# Design review of a minibinder against a STAS/SEC14 domain-containing protein from Labilibaculum

Target sequence: MPDIYRYSILKDIGLIIQYHQNNITKNKMQQLKSDIINDKDFDPKFGFIVDLRNANINLTEDELLEYGNWVKENVKLKGLMRLVLLTSTPDHVAKTILFTLNENISPLQYKTFSTVEASIRWLNIDNCHLDYVTRAIEKLFVD

Starting binder sequence: MESKKEIAKRMLKELKGMTWDDFFEMGKELLKDKYSDEFLDELFKNVRGMDKEKVFNFILKLLDN

Backbone model:
Amino acid sequence: MPDIYRYSILKDIGLIIQYHQNNITKNKMQQLKSDIINDKDFDPKFGFIVDLRNANINLTEDELLEYGNWVKENVKLKGLMRLVLLTSTPDHVAKTILFTLNENISPLQYKTFSTVEASIRWLNIDNCHLDYVTRAIEKLFVD
Amino acid sequence: MESKKEIAKRMLKELKGMTWDDFFEMGKELLKDKYSDEFLDELFKNVRGMDKEKVFNFILKLLDN
Repeated sequence: MPDIYRYSILKDIGLIIQYHQNNITKNKMQQLKSDIINDKDFDPKFGFIVDLRNANINLTEDELLEYGNWVKENVKLKGLMRLVLLTSTPDHVAKTILFTLNENISPLQYKTFSTVEASIRWLNIDNCHLDYVTRAIEKLFVD
Repeated sequence: MESKKEIAKRMLKELKGMTWDDFFEMGKELLKDKYSDEFLDELFKNVRGMDKEKVFNFILKLLDN
């Protein structure tokens, strides 16, 4: 299975989706995040879903801290952007929660969820968009 | 007072018939000395609905850390 780092910005509902498959490393995650924040359609008022459900999180605790600090230094936003870490395994959940608990006040609010429905609810996106968001994420791993 | 070993054995024995709420309470009891209440609450909230056997095996892995 190939490593996947893809994203799409759903301007019509104010949502950024990011999808990963297989191995995740710090340097490639930093590169993708840079690409996203520099995209012409990026808006810090949008919600953000990072879909980790098919990923292997190959970061040590130190690398997770380094990544978090890098985001804090390089993602300079007014206000708070809400970011969902979307998980499917207990290992995903444990690692993402450790990451979120080590991030105090920051420009990004992180929260871990295991379903798309819970994710969009927390992002204040109307549930009528559930199928739309689900299909948009599916396009990222099909392509 | 039930030891952690006795709790783990009961969880394994009753795994498929146990409610998620009972499973979470027993899992939190196993891990409370190693992890904060905040971590455990978020962990179990998010593993709800996953394969209980996989969640149980992961709890044992955390207990051994």

The site on the target combines a helical face (P90, D91, V93, A94, I97, L98, L101), a strand (K111, T112, F113) and adjoining loops (S88, T89, S114, T115). The binder has 65 residues, so every higher number belongs to the target. Structures and outcomes here are a model's best guesses, computed and never measured. Each step alters the template, meaning the best design so far. The first template is the starting binder, which cannot be placed reliably on the target.

Step 1. M50->L changes a binder loop methionine whose contacts are unknown. Predicted affinity stands below that of the template. Leucine is branched and less flexible than methionine, but the variant has no reliable placement from which to read a cause.

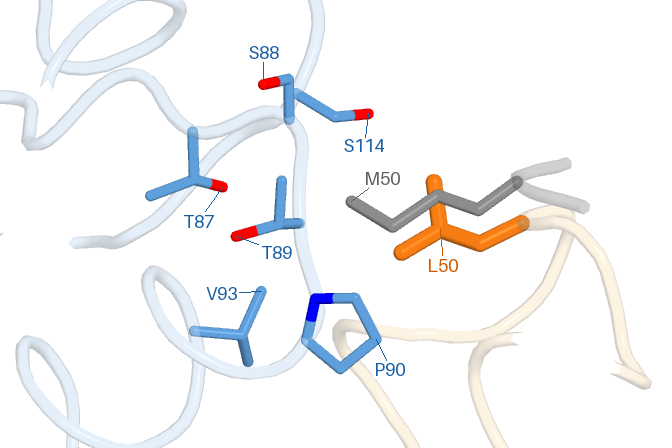
M50->L near target S88, T89, P90 and S114, with the old side chain gray, the new one orange and target residues blue. In every panel, a dashed line is a polar contact in that particular model; the description keeps to bonds found in a majority of the models.

Step 2. F39->W enlarges an aromatic residue in the binder's third helix, and M50->N makes the loop position polar. Neither old residue has known partners. Carrying both, the binder is expected to bind worse than the template. Its position remains uncertain, and either change could be responsible.

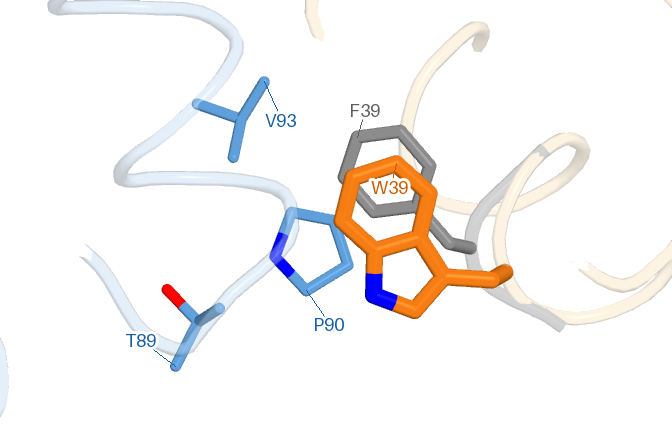
F39->W near target T89, P90 and V93, with the old binder laid onto the new pose.

Step 3. L43->A and N46->F alter two third-helix residues with no established contacts. For this variant, the predicted strength of binding shrinks. The pair moves hydrophobic bulk about one turn along the helix without producing a dependable interface.

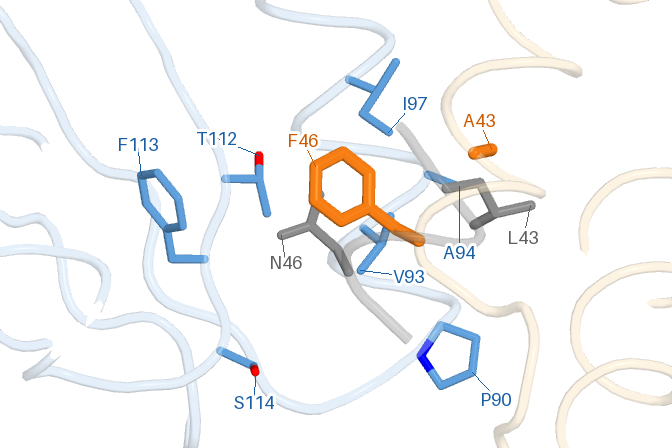
L43->A and N46->F near target P90, V93, A94, I97 and F113.

Step 4. V47->F in the third helix and M50->F in the loop replace residues whose partners are undetermined. These changes leave modelled binding about as it is, and the template stays. Two extra aromatic rings are not enough to settle where the binder sits.

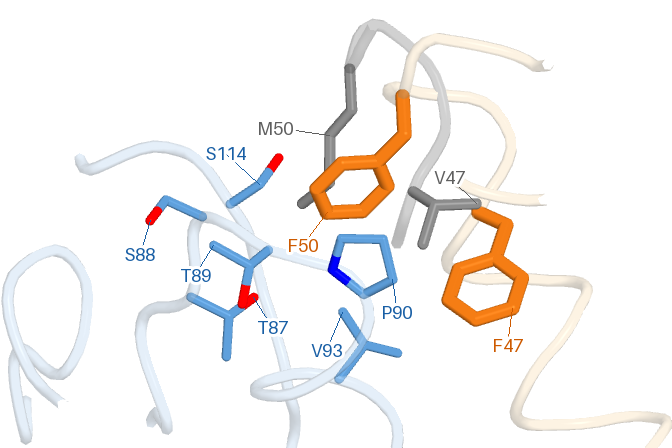
V47->F and M50->F near target S88, T89, P90, V93 and S114.

Step 5. E38->Q removes the charge from a third-helix glutamate with no assigned contacts. This form is predicted to grip the target about as tightly as the template and is not kept. The charge seems to matter little here, though the placement is still unresolved.

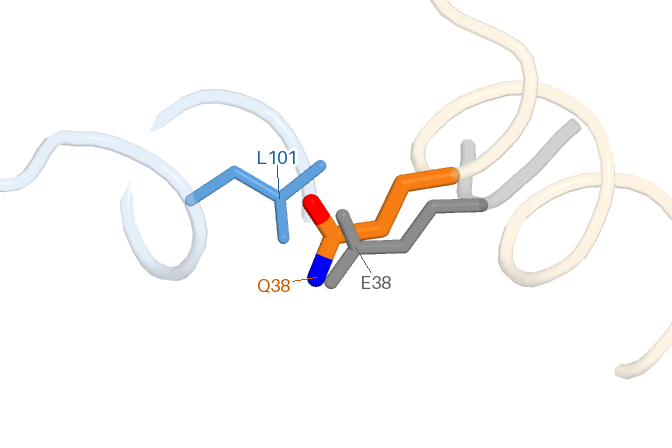
E38->Q beside target L101.

Step 6. E42->Y puts an aromatic ring one turn further along, replacing another glutamate of unknown role. When it is applied, binding is expected to weaken. No trustworthy contacts emerge to explain the loss.

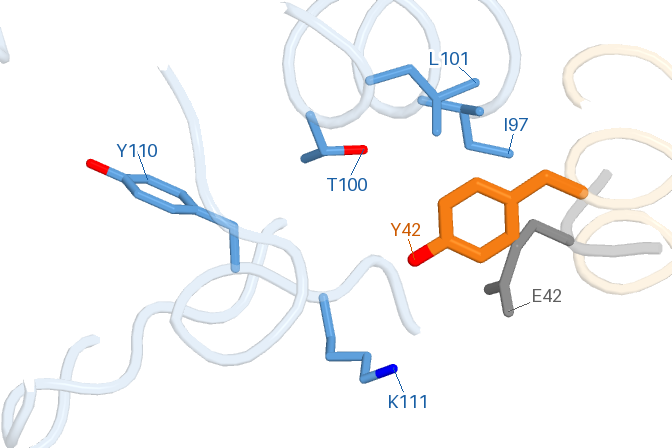
E42->Y near target I97, T100, L101, Y110 and K111.

Step 7. M50->I in the loop comes with F58->A in the fourth helix, neither old residue having defined partners. Computed affinity falls below that of the template. Losing the ring could cost packing against the target or within the binder, but the pose is uncertain and the isoleucine may also contribute.

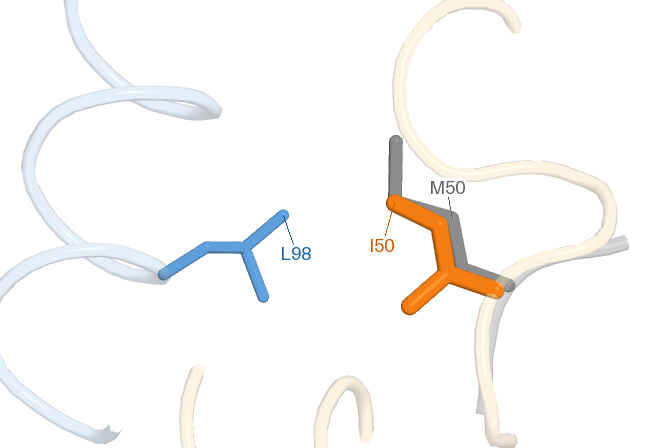
M50->I near target L98, with the old binder laid onto the new pose.

Step 8. F39->H and F58->Y substitute more polar rings for two phenylalanines whose contacts are unknown. With these changes, the binder is predicted to bind worse than the template. Burying polar groups may be costly, although there is no reliable complex to confirm this.

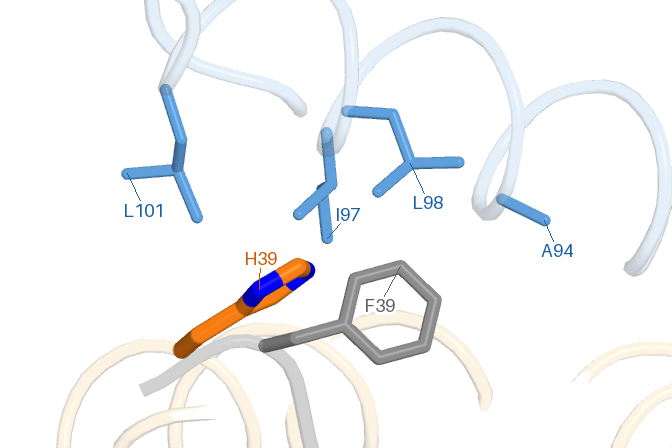
F39->H near target A94, I97, L98 and L101.

Step 9. N46->D and M50->E introduce acids at two positions with no established partners. For this variant, modelled binding strength drops, so the starting sequence is still the template. The placement stays unresolved, and so does the cause.

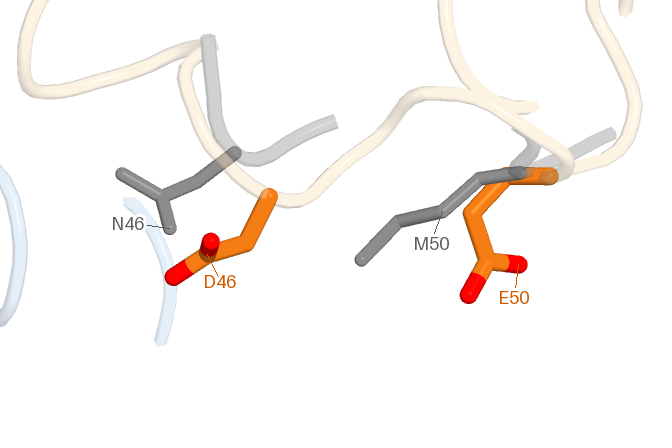
N46->D and M50->E, with the old binder laid onto the new pose and no target residue close enough to draw.

Step 10. L43->F and N46->G replace two third-helix residues whose contacts are undetermined. The pair strengthens predicted binding, and this design becomes the template. The binder now has a well-defined position: F43 rests against target P90, V93 and A94, and the backbone of G46 hydrogen-bonds to target S114. The ring probably covers these small nonpolar residues while glycine lets the helix approach closely. Step 3 shifts bulk the opposite way and fares worse, which fits, but neither step separates the two positions.

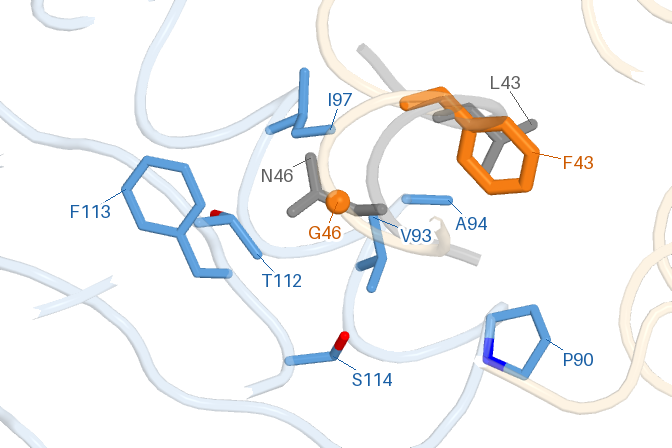
L43->F and N46->G near target P90, V93, A94 and S114.

Step 11. E42->K, K54->E and L60->I are made together. E42 lies against target I97 and forms a salt bridge with K111. In the fourth helix, K54 touches target P90, while L60 has no lasting contact. The new form is predicted to grip more tightly, and all three changes carry forward. K42 gives up the salt bridge but reaches both I97 and L101, E54 still touches P90, and I60 stays off the interface. Lysine's longer hydrocarbon stem may suit the hydrophobic patch, though the gain cannot be assigned to one change.

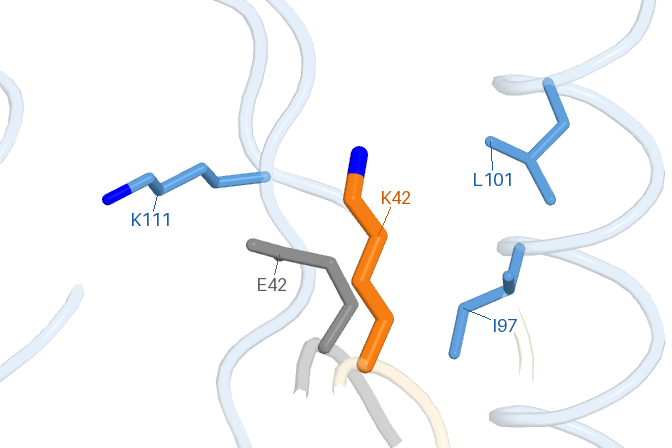
E42->K near target I97, L101 and K111.

Step 12. K45->E reverses the charge of a third-helix residue with no consistent target contact, and M50->L replaces a methionine lying against target S88, T89 and P90. With both applied, binding is expected to strengthen, and the variant becomes the template. E45 forms a salt bridge with target K111 and leans on F113, while L50 keeps methionine's partners and adds S114. Binder G46 gains backbone hydrogen bonding with S114, including a bond between the two backbones, and F43 loses touch with P90. The new charge pair is a plausible cause. M50->L alone does worse in step 1, so any benefit from leucine presumably depends on the surrounding changes.

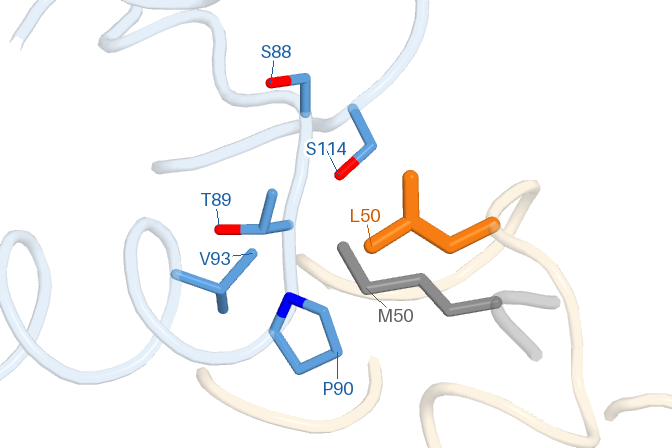
M50->L near target S88, T89, P90, V93 and S114.

Step 13. V47->A trims a valine that sits against target P90 and V93. Predicted affinity stands about level with that of the template, which is retained. A47 only grazes V93 and S114, binder F43 regains P90, and the salt bridge from E45 to target K111 is lost. Neighbouring residues may compensate for the smaller side chain.

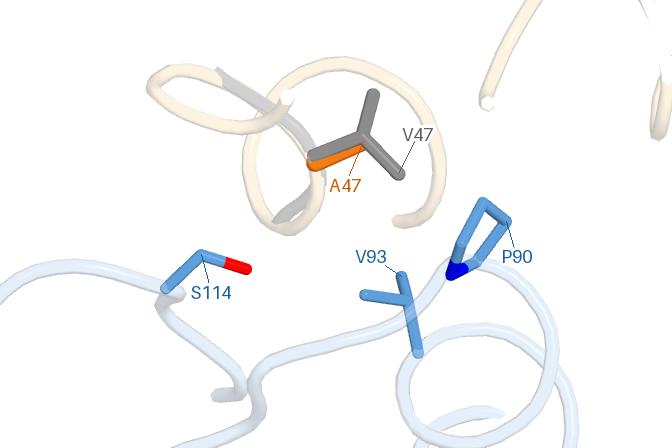
V47->A near target P90, V93 and S114.

Step 14. L63->F enlarges a fourth-helix residue that makes no sustained contact with the target. Carrying it, the binder is expected to bind much like the template, and the change is dropped. F63 also finds no partner, which probably explains the result.

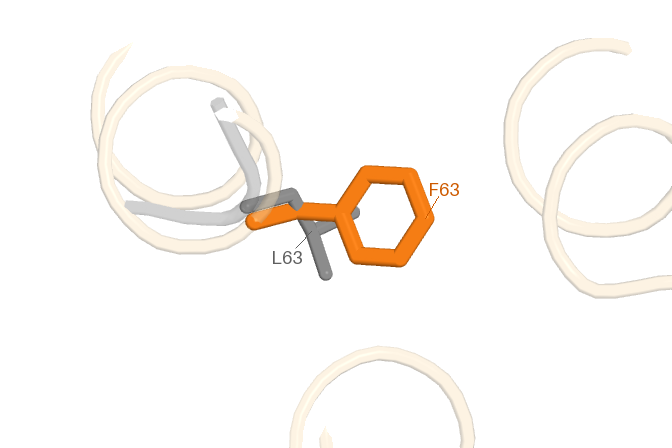
L63->F, with no target residue close enough to draw.

Step 15. K42->E restores glutamate where lysine touches target I97 and L101, and F58->A removes a ring that covers target P90, D91 and A94. For this variant, the computed strength of binding shrinks. E42 keeps only I97 and A58 only P90. Binder K61 gains a salt bridge with target D91, while E45 loses its bridge to K111. Reduced packing at both changed positions is the likely cost, consistent with step 7, which also includes F58->A.

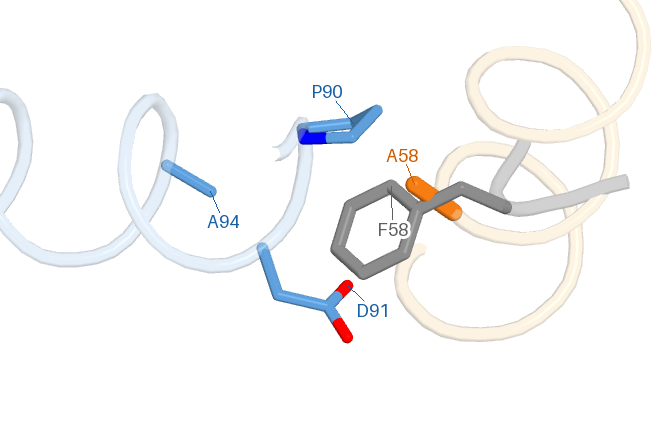
F58->A near target P90, D91 and A94.

Step 16. K42->M replaces the lysine lying on target I97 and L101, and V55->Y replaces a fourth-helix valine touching target P90. Together they greatly weaken predicted binding. M42 keeps both partners, Y55 only brushes P90, and binder F43 picks up P90. These small shifts do not explain so large a loss. Tyrosine may fit poorly in valine's space, or the charge of K42 may matter.

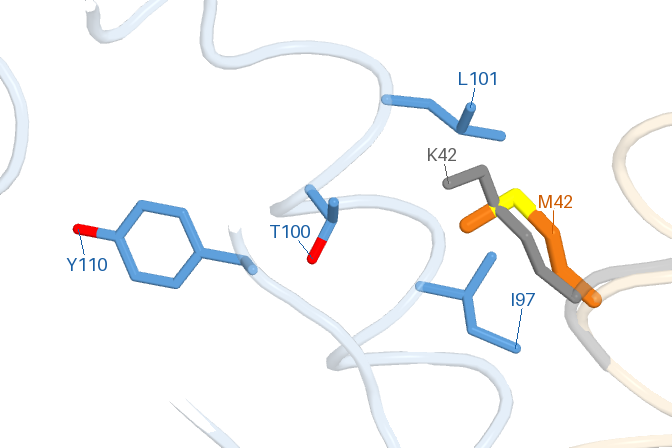
K42->M near target I97, T100, L101 and Y110.

Step 17. R48->E reverses the charge of a loop residue that only skims target S114 and T115. This form is predicted to hold the target more tightly and becomes the template. E48 is just as peripheral, while binder E45 adds packing against target K111 and V55 loses contact with P90. The gain belongs to this single change, but its own contacts do not account for it. Longer-range electrostatics or a small shift of the loop are possible reasons.

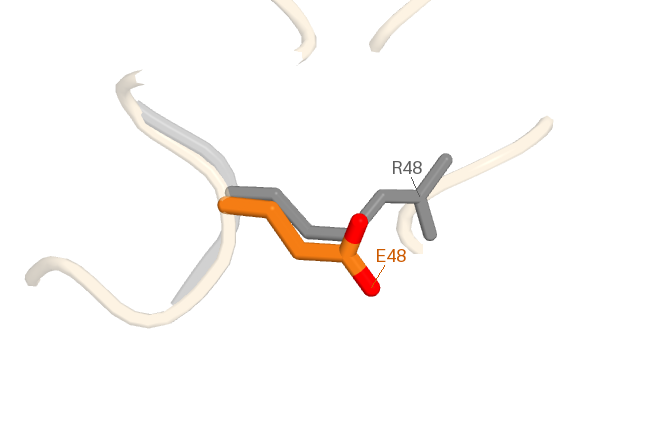
R48->E, with no target residue near enough to be shown.

Step 18. E38->F replaces a glutamate resting on target L101, and G49->Q gives a side chain to a loop glycine in marginal contact with target T115. When both are applied, binding is expected to weaken sharply. F38 still meets L101 and Q49 hydrogen-bonds to the backbone of target S114, but binder K42 loses L101, and E45 loses its packing against K111 and F113. The loop may need glycine's backbone freedom, or the new ring may displace K42.

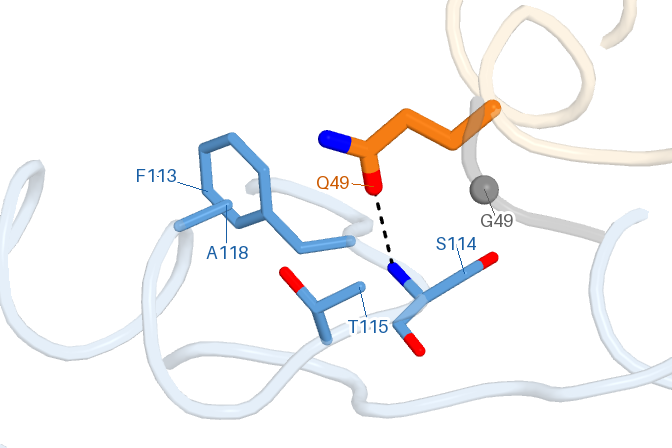
G49->Q near target F113, S114, T115 and A118.

Step 19. E38->I changes the same glutamate beside target L101, and F58->Y adds a hydroxyl to the ring covering target P90, D91 and A94. Modelled affinity stays about level with that of the template, which is retained. Y58 keeps those partners and adds a hydrogen bond to D91, while I38 scarcely reaches L101. The effects may cancel, or both may be small.

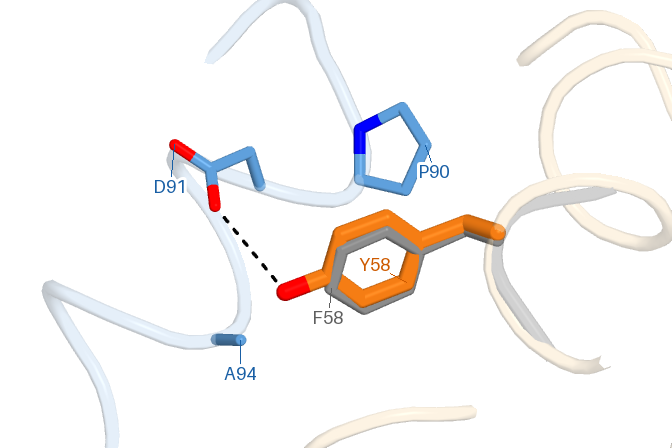
F58->Y near target P90, D91 and A94.

The best design is the template from step 17, which is predicted to bind far better than the starting binder and has a confidently modelled interface. It carries E42->K, L43->F, K45->E, N46->G, R48->E, M50->L, K54->E and L60->I.

Final binder sequence: MESKKEIAKRMLKELKGMTWDDFFEMGKELLKDKYSDEFLDKFFEGVEGLDKEEVFNFIIKLLDN

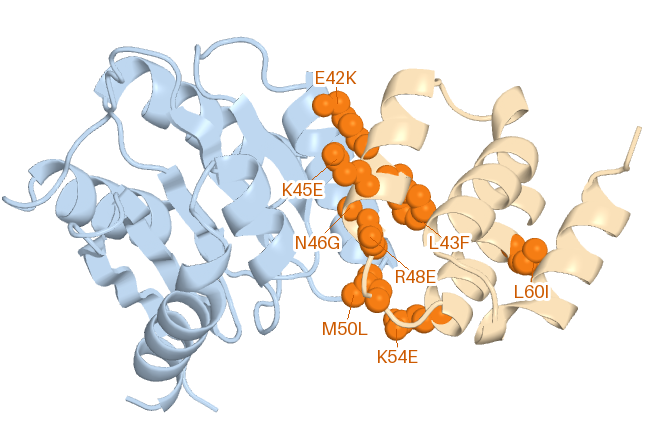
The whole final complex, with the target pale blue, the binder pale orange and side chains that differ from the start as orange spheres.

The predictions favor a binder that covers the target's largely nonpolar helix with aromatic rings: F39 on A94, I97 and L98, F43 on P90, V93 and A94, and F58 on P90, D91 and A94. Binder K42 and E38 extend this cover to L101, while V47, L50 and E54 gather around P90. Along the target's strand and the following loop, the favored arrangement is an acid at binder position 45 to pair with K111 and glycine at 46 for backbone hydrogen bonds with S114. Glutamate is preferred to arginine at 48. Position 47 tolerates alanine, and extra bulk at 63 adds nothing apparent.

The predictions argue most strongly against K42->M with V55->Y and E38->F with G49->Q. They also disfavor designs with alanine at 58, tryptophan or histidine at 39, or alanine at 43 beside phenylalanine at 46. All of these warnings come from paired changes, so they apply most firmly to the combinations tried.